Mutating a nanobody against the VHS domain of TOM1-like protein 2

The target was the VHS domain of TOM1-like protein 2 from Arabidopsis thaliana, and the binder was a nanobody. All structures and outcomes here were predicted by computation, and none was measured.

Target sequence: ATLETLEEPNWGMNMRICAQINNDEFNGTEIVRAIKRKISGKSPVSQRLSLELLEACAMNCEKVFSEVASEKVLDEMVWLIKNGEADSENRKRAFQLIRAWGQSQDLTYLPVFHQTYMSLEGENGLHARGEENS

Starting nanobody: QLQLVESGGGLVQPGGSLRLSCAASGFTFYISTMAWVRQPHGKGLEYIAQIGLDSSNKYYSDSVKGRFTISRDNAKNTLYLQMNSLKPEDTAMYYCAKSRPGRFLRIEYKGQGTQVTVSS

Computed backbone of the complex, before any changes:
């Protein structure tokens, strides 16, 4: 049942959440903490949906980046990337996001994004499953 | 240097289809979020579709949802827009755009555009 609904993400809900963050109708900190909690859990489906919401927020909500930094969401994403038992598509998506954010000229005011990416790039011993995210 | 070159526009009848392409160069395509925007004659820019890094995370405006499909080929540095069931209201100049992080109203670059005209 869930597979038949996953061909396209629920863009209606994710975009509604983004609009409510932008209008200060939602507390961005609470949303980001919920994303962090789901990423750190054990459900591959919850991890995937939370990463999709995180990407939607990163594409549409400038304010979310400060919250991602202050709530240490990147630490959980790095932990996921390094977890050889985690779903490979979730690990790949988390790495793609950190790579894009770490190379963004628009995010230099939040140094943790670049620092996190450079730390991942500097690790020579990445497991094959984690290293295929390029 | 940084270039976005749109193509594939033209004159088409209502109900018809077109596929737009955007050739990108001068930046690292596979780490960039991308978008299509359009400008009807005499009107402002309308954001119509966005795509995330891995092609699975896509957003459409209500005016095109269900009829248009954004896609990307990172190996060819190319962004696409498949437009089906075209209406006269879709007549506009169509631009490929590189989105900034948190893109809300912050298109970084756009190309020169390709004209789409839907007319009987």
């Amino acid at each position: 049942a869930t597979l038949e609904t996953l061909e396209e993400p629920n863009w209606g809900m994710n975009m509604r959440i983004c609009a409510q963050i932008n209008n200060d109708e939602f507390n961005g900190t609470e949303i980001v903490r919920a994303i962090k909690r789901k990423i750190s859990g054990k459900s591959p489906v919850s991890q995937r949906l939370s990463l999709e919401l995180l990407e939607a927020c990163a594409m549409n909500c400038e304010k979310v980046f400060s919250e991602v930094a202050s709530e240490k969401v990147l630490d959980e994403m790095v932990w996921l990337i390094k977890n050889g038992e985690a779903d490979s598509e979730n690990r790949k998506r988390a790495f793609q996001l950190i790579r894009a954010w770490g190379q963004s000229q628009d995010l230099t005011y939040l140094p943790v994004f670049h620092q996190t990416y450079m730390s991942l790039e500097g690790e020579n011993g990445l497991h094959a499953r984690g290293e295929e995210n390029s | 240097q940084l270039q976005l070159v749109e193509s594939g526009g033209g004159l088409v009848q209502p109900g018809g289809s077109l596929r737009l392409s955007c050739a990108a160069s001068g930046f690292t395509f596979y780490i960039s979020t991308m978008a299509w925007v359009r400008q009807p004659h005499g009107k402002g820019l309308e954001y119509i579709a966005q795509i995330g890094l891995d092609s699975s995370n896509k957003y459409y405006s209500d005016s095109v949802k269900g009829r248009f499909t954004i896609s990307r080929d990172n190996a060819k540095n190319t962004l696409y827009l498949q437009m089906n069931s075209l209406k006269p209201e879709d007549t506009a100049m169509y631009y490929c755009a590189k989105s900034r992080p948190g893109r809300f109203l912050r298109i970084e670059y756009k190309g020169q555009g390709t004209q789409v005209t839907v007319s009987s």

Residues are numbered sequentially along each chain, not by an antibody scheme. The starting design lay across a mostly helical surface. Its Leu53 rested against target Gln96, Leu97 and Ala100, with its Tyr30 and Ile31 nearby on target Arg99. Binder Thr33 and Gln50 met target Met59, and binder Tyr59 lay on target Trp11 and Met15. The nanobody's third binding loop made backbone hydrogen bonds to target Ala58 and Met59, and its Arg100 formed a salt bridge with target Asp106. Each mutant was compared with the parent sequence, the best design up to that point.

1. The first mutant changed binder isoleucine 107, which had no stable contact with the target, to valine. It scored level with the parent sequence and was not kept. Valine, one methyl group smaller, also stayed clear of the target, although binder Tyr59 and Phe104 gained contact with target Met59.

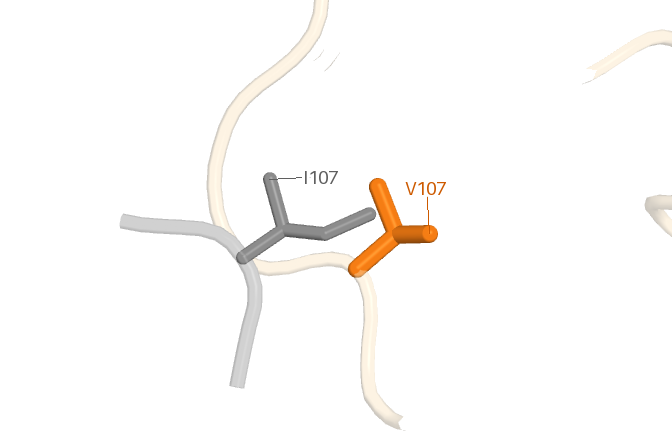
Isoleucine 107 to valine, with the old side chain gray and the new one orange; target residues, blue in close-ups, are too distant to appear here. The close-ups each come from a single predicted structure, whose polar contacts are dashed; the text counts only contacts that most of the models share.

2. Serine 56 to threonine was combined with proline 101 to leucine. The serine had hydrogen-bonded to target Arg93, and the proline had lain against target Phe65 and Asp106. The predicted effect was slightly positive, and both mutations were kept. Thr56 preserved the hydrogen bond, while Leu101 stayed on Phe65 and added a backbone hydrogen bond to Asp106. Leucine has the backbone amide hydrogen that proline lacks, which may have helped, but neither mutation was tested alone.

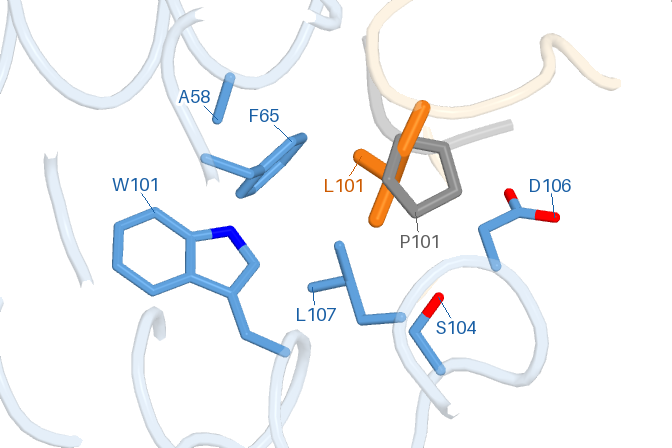
Proline 101 to leucine, with target Phe65, Asp106 and Leu107.

3. Next came asparagine 57 to valine with leucine 105 to proline. The asparagine had touched target Trp11 and hydrogen-bonded to Glu55 and the Glu52 backbone, while the leucine had grazed target Asn60. The pair was computed to be neutral, so the parent sequence stood. In a shifted pose, Val57 lay against both glutamates and Pro105 made no lasting contact. New packing, including binder Leu101 on target Leu107, may have offset the lost hydrogen bonds.

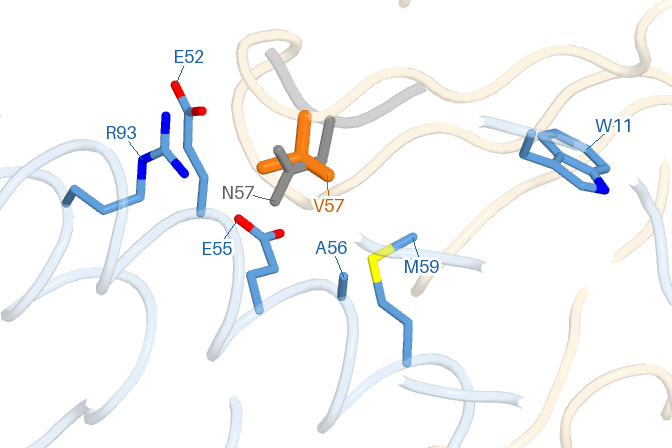
Asparagine 57 to valine, with target Trp11, Glu52 and Glu55.

4. Mutating aspartate 54 to threonine replaced a residue that had formed a salt bridge with target Arg93. The predicted effect was negligible, and the mutation was dropped. The binder shifted, bringing Thr54 against target Gln96 and its Tyr30 into a hydrogen bond with target Gln103. The salt bridge therefore seemed replaceable.

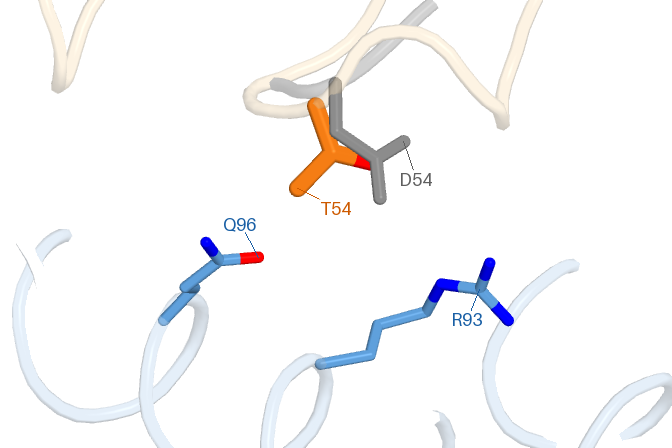
Aspartate 54 to threonine, with target Arg93 and Gln96.

5. Asparagine 57 to valine returned, now with phenylalanine 104 to glycine. The asparagine had contacted target Trp11, Glu52 and Glu55, and the phenylalanine had covered target Met15 and Asn60. This mutant scored slightly above the parent sequence and replaced it. The pose moved, with Val57 on Glu55 and Gly104 hydrogen-bonded, backbone to backbone, to target Met59. Glycine's flexibility may have let the loop settle closer, although its share cannot be separated from the valine's.

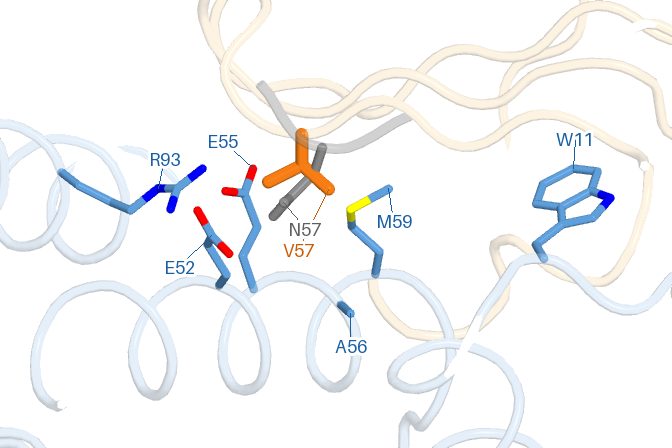
Asparagine 57 to valine, with target Glu55, Ala56 and Met59.

6. Leucine 53 to methionine was paired with leucine 101 to proline. Leu53 had nestled against target Gln96, Leu97 and Ala100, with a backbone hydrogen bond to Glu55, and Leu101 against target Phe65, Asp106 and Leu107. The mutant scored far below the parent sequence and was discarded. No reliable binding pose emerged. Proline would remove the backbone hydrogen bond to Asp106, yet the starting design had tolerated it, so the more flexible methionine or the combination may have been responsible.

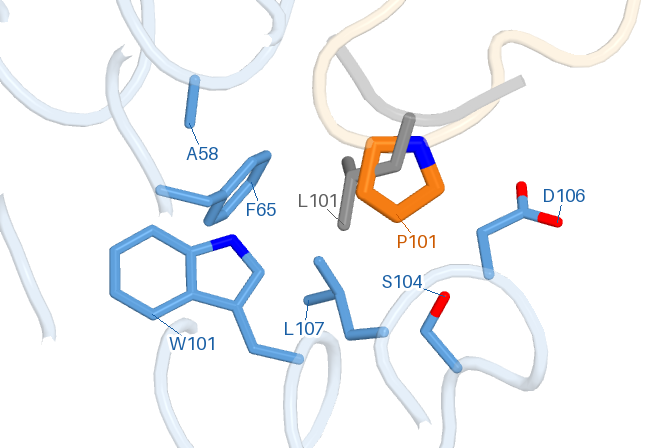
Leucine 101 to proline, with target Phe65, Asp106 and Leu107.

7. Isoleucine 51 to leucine and glycine 52 to lysine altered neighbors that had both brushed target Met59, the glycine also skimming target Glu55. The predicted effect was strongly negative, and neither was kept. The binder could no longer be placed with confidence. A long lysine may have found no room where glycine had been, though the change at 51 could also have disturbed the loop.

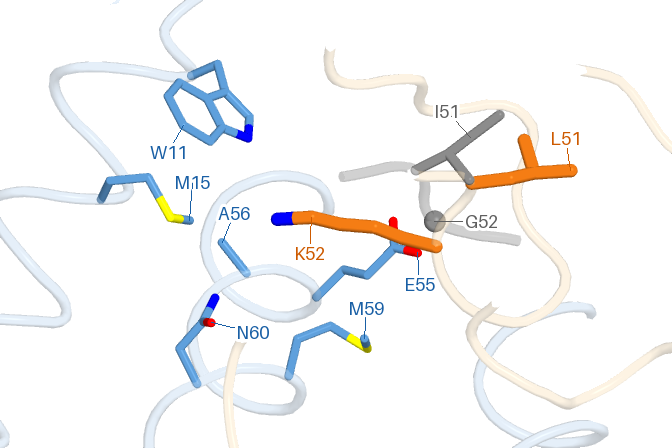
Glycine 52 to lysine and isoleucine 51 to leucine, with target Glu55 and Met59.

8. Threonine 56 to glutamate came with leucine 105 to tyrosine. The threonine had hydrogen-bonded to target Arg93, and the leucine had touched target Glu8 and Asn60. Scoring about even with the parent sequence, this mutant was set aside. Tyr105 kept the leucine's contacts and added a hydrogen bond to target Asn22. Glu56 lay against Arg93 but also near target Glu52, where repulsion between like charges may have cancelled any gain.

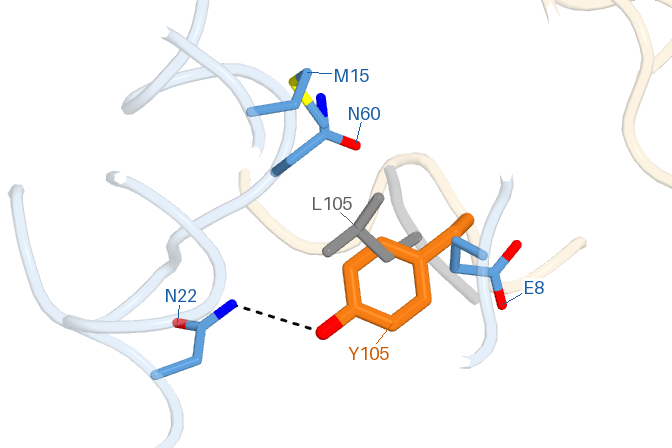
Leucine 105 to tyrosine, with target Glu8, Asn22 and Asn60.

9. Isoleucine 31 to alanine shortened a side chain that had rested on target Ala100 and Gln103. The mutation was computed to be unfavorable and was not retained. Ala31 touched target Ser104 instead, while binder Thr33 left target Met59 and binder Leu53 lost its backbone hydrogen bond to target Glu55. Isoleucine's bulk probably helped hold the surrounding interface in register.

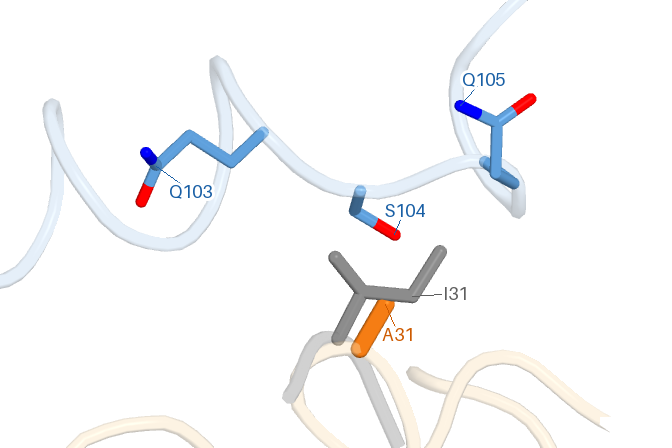
Isoleucine 31 to alanine, with the old binder laid onto the new pose beside target Gln103, Ser104 and Gln105.

10. Leucine 53 to asparagine accompanied aspartate 54 to leucine. Leu53 had occupied the target patch of Gln96, Leu97 and Ala100, and Asp54 had hydrogen-bonded to Gln96. The mutant scored below the parent sequence, which stayed in place. Asn53 touched only Ala100, and Leu54 scarcely reached target Gln96 and Arg99. A polar residue probably suited this largely nonpolar patch poorly, and a leucine one position along apparently could not substitute.

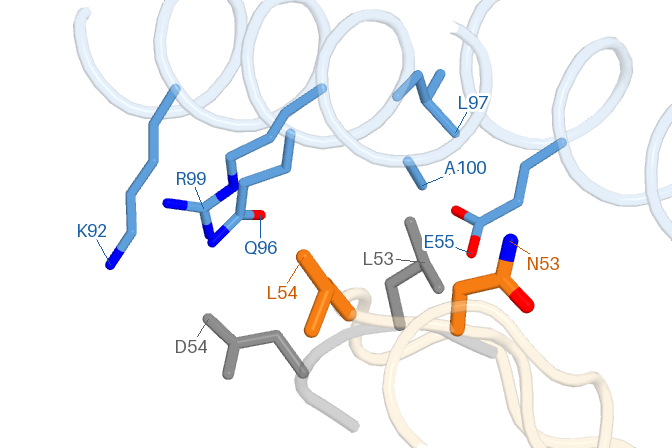
Leucine 53 to asparagine and aspartate 54 to leucine, with target Gln96, Leu97 and Ala100.

11. Tyrosine 30 to asparagine replaced a ring that had leaned on target Arg99. The predicted effect was neutral, and the tyrosine stayed. Asn30 had no persistent contact, but binder Ile31 reached target Ser104 and binder Leu45 made a backbone hydrogen bond with target Thr5. These gains may have balanced losses elsewhere, suggesting that the ring was not essential.

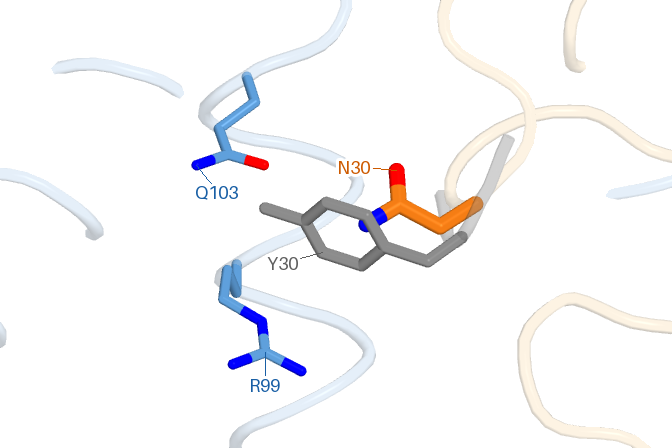
Tyrosine 30 to asparagine, with target Arg99 and Gln103.

12. Leucine 101 to serine was tried with leucine 105 to arginine. The first leucine had contacted target Phe65, Asp106 and Leu107, and the second target Glu8 and Asn60. The pair was computed to be highly unfavorable and was dropped. Ser101 retained Phe65 and the backbone hydrogen bond to Asp106 but lost Leu107, while Arg105 only grazed Asn60. Lost nonpolar packing was a plausible cause, at either position or both.

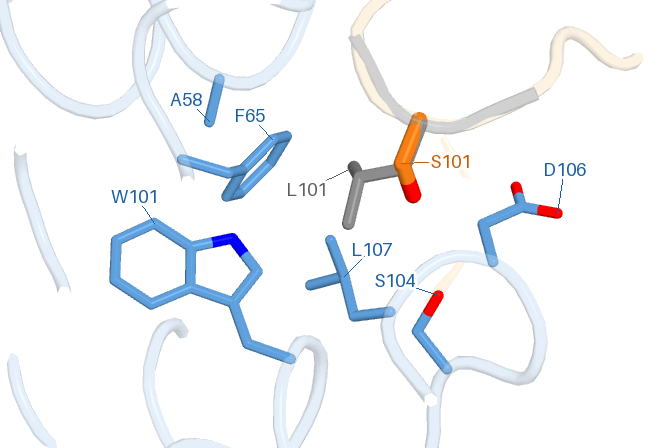
Leucine 101 to serine, with target Phe65, Asp106 and Leu107.

13. Isoleucine 107 to valine was repeated on the current parent sequence, where the isoleucine still had no stable target contact. This time the predicted effect was positive, and the mutation was carried forward. The valine made no stable contact either, and binder Arg100 lost its salt bridge to target Asp106. The contacts did not explain the gain, which apparently depended on the mutations accepted since the first mutant.

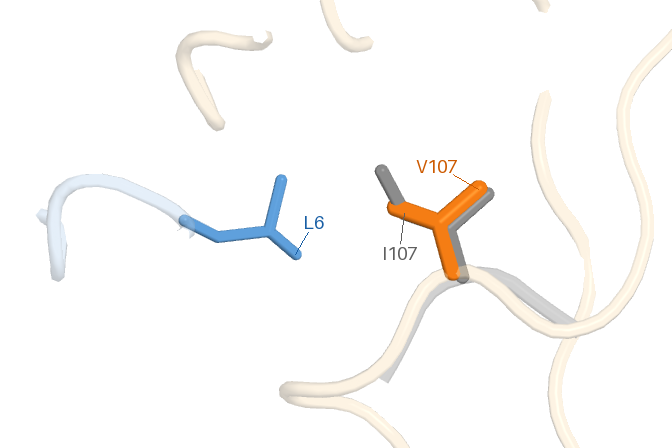
Isoleucine 107 to valine, with target Leu6.

14. Aspartate 54 to threonine was now joined by arginine 106 to serine. The aspartate had only brushed target Gln96, and the arginine had no lasting contact. The mutant scored slightly above the parent sequence and succeeded it. Thr54 hydrogen-bonded to target Glu55 and fitted against target Arg93, Gln96 and Leu97. Binder Thr56 also bonded to Glu55, while Ser106 remained free. An uncharged hydroxyl plausibly suited the acidic Glu55 better than aspartate did, but the same mutation had been neutral earlier, so the newer background or Ser106 may have mattered.

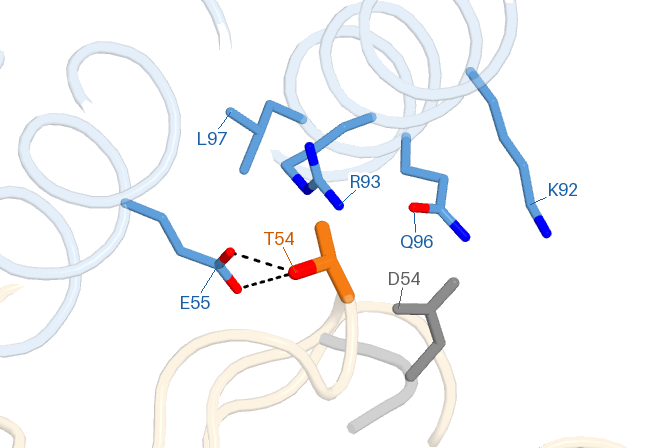
Aspartate 54 to threonine, with target Glu55, Arg93, Gln96 and Leu97.

15. Threonine 28 to isoleucine changed a residue with no regular target contact. The mutation was computed to be unfavorable and was rejected. Ile28 just reached target Gln103, while binder Leu53 lost target Gln96 and binder Thr56 lost its hydrogen bond to target Glu55. The larger side chain at the rim may have nudged the binder off its central contacts.

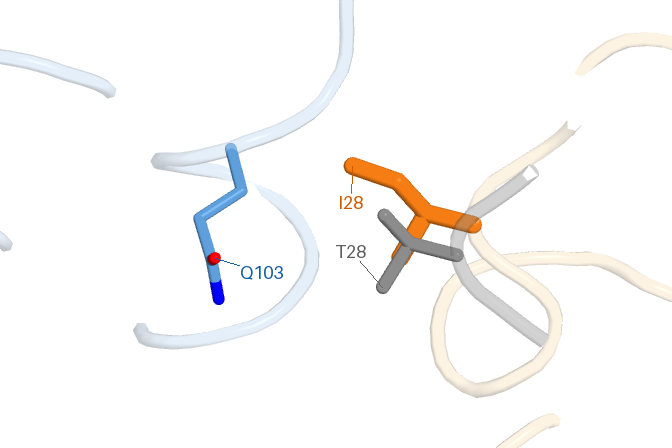
Threonine 28 to isoleucine, with target Gln103.

The best design was mutant 14. It carried aspartate 54 to threonine, serine 56 to threonine, asparagine 57 to valine, proline 101 to leucine, phenylalanine 104 to glycine, arginine 106 to serine and isoleucine 107 to valine. It scored far above the start, and its interface was predicted with moderate confidence.

Final nanobody: QLQLVESGGGLVQPGGSLRLSCAASGFTFYISTMAWVRQPHGKGLEYIAQIGLTSTVKYYSDSVKGRFTISRDNAKNTLYLQMNSLKPEDTAMYYCAKSRLGRGLSVEYKGQGTQVTVSS

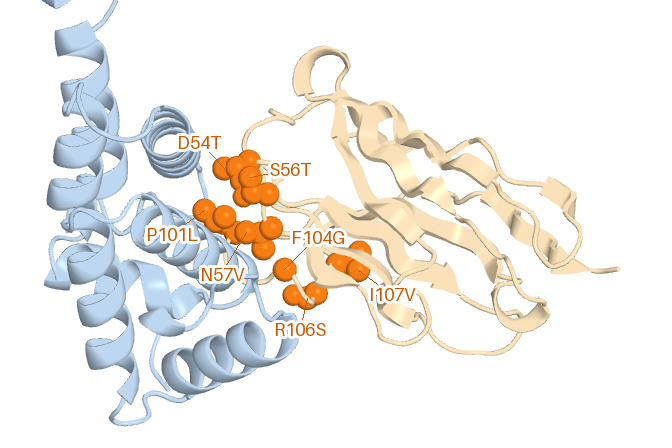
The final complex, with the target pale blue, the binder pale orange and the side chains that differ from the start as orange spheres.

For this target, the predictions favored sizable aliphatic side chains at three binder positions: Ile31 on target Ala100 and Gln103, Leu53 on target Gln96, Leu97 and Ala100, and Leu101 on target Phe65 and Leu107. Around target Glu55 they favored small, uncharged residues, with threonines at 54 and 56 supplying hydrogen bonds and valine at 57 supplying packing. Binder Gly102, Arg103 and Gly104 offered their backbone to the target's between Ala58 and Glu62, while the unmutated Gln50, Tyr59 and Arg100 met target Met59, Trp11 and Asp106, respectively. Binder Val107 helped in the later background without direct contact.

The predictions argued against shrinking binder residue 31, making 53 or 101 polar, putting a long side chain at 52 or placing isoleucine at 28. Of these warnings, only those for 28 and 31 rested on single mutations; the others were inferred from pairs.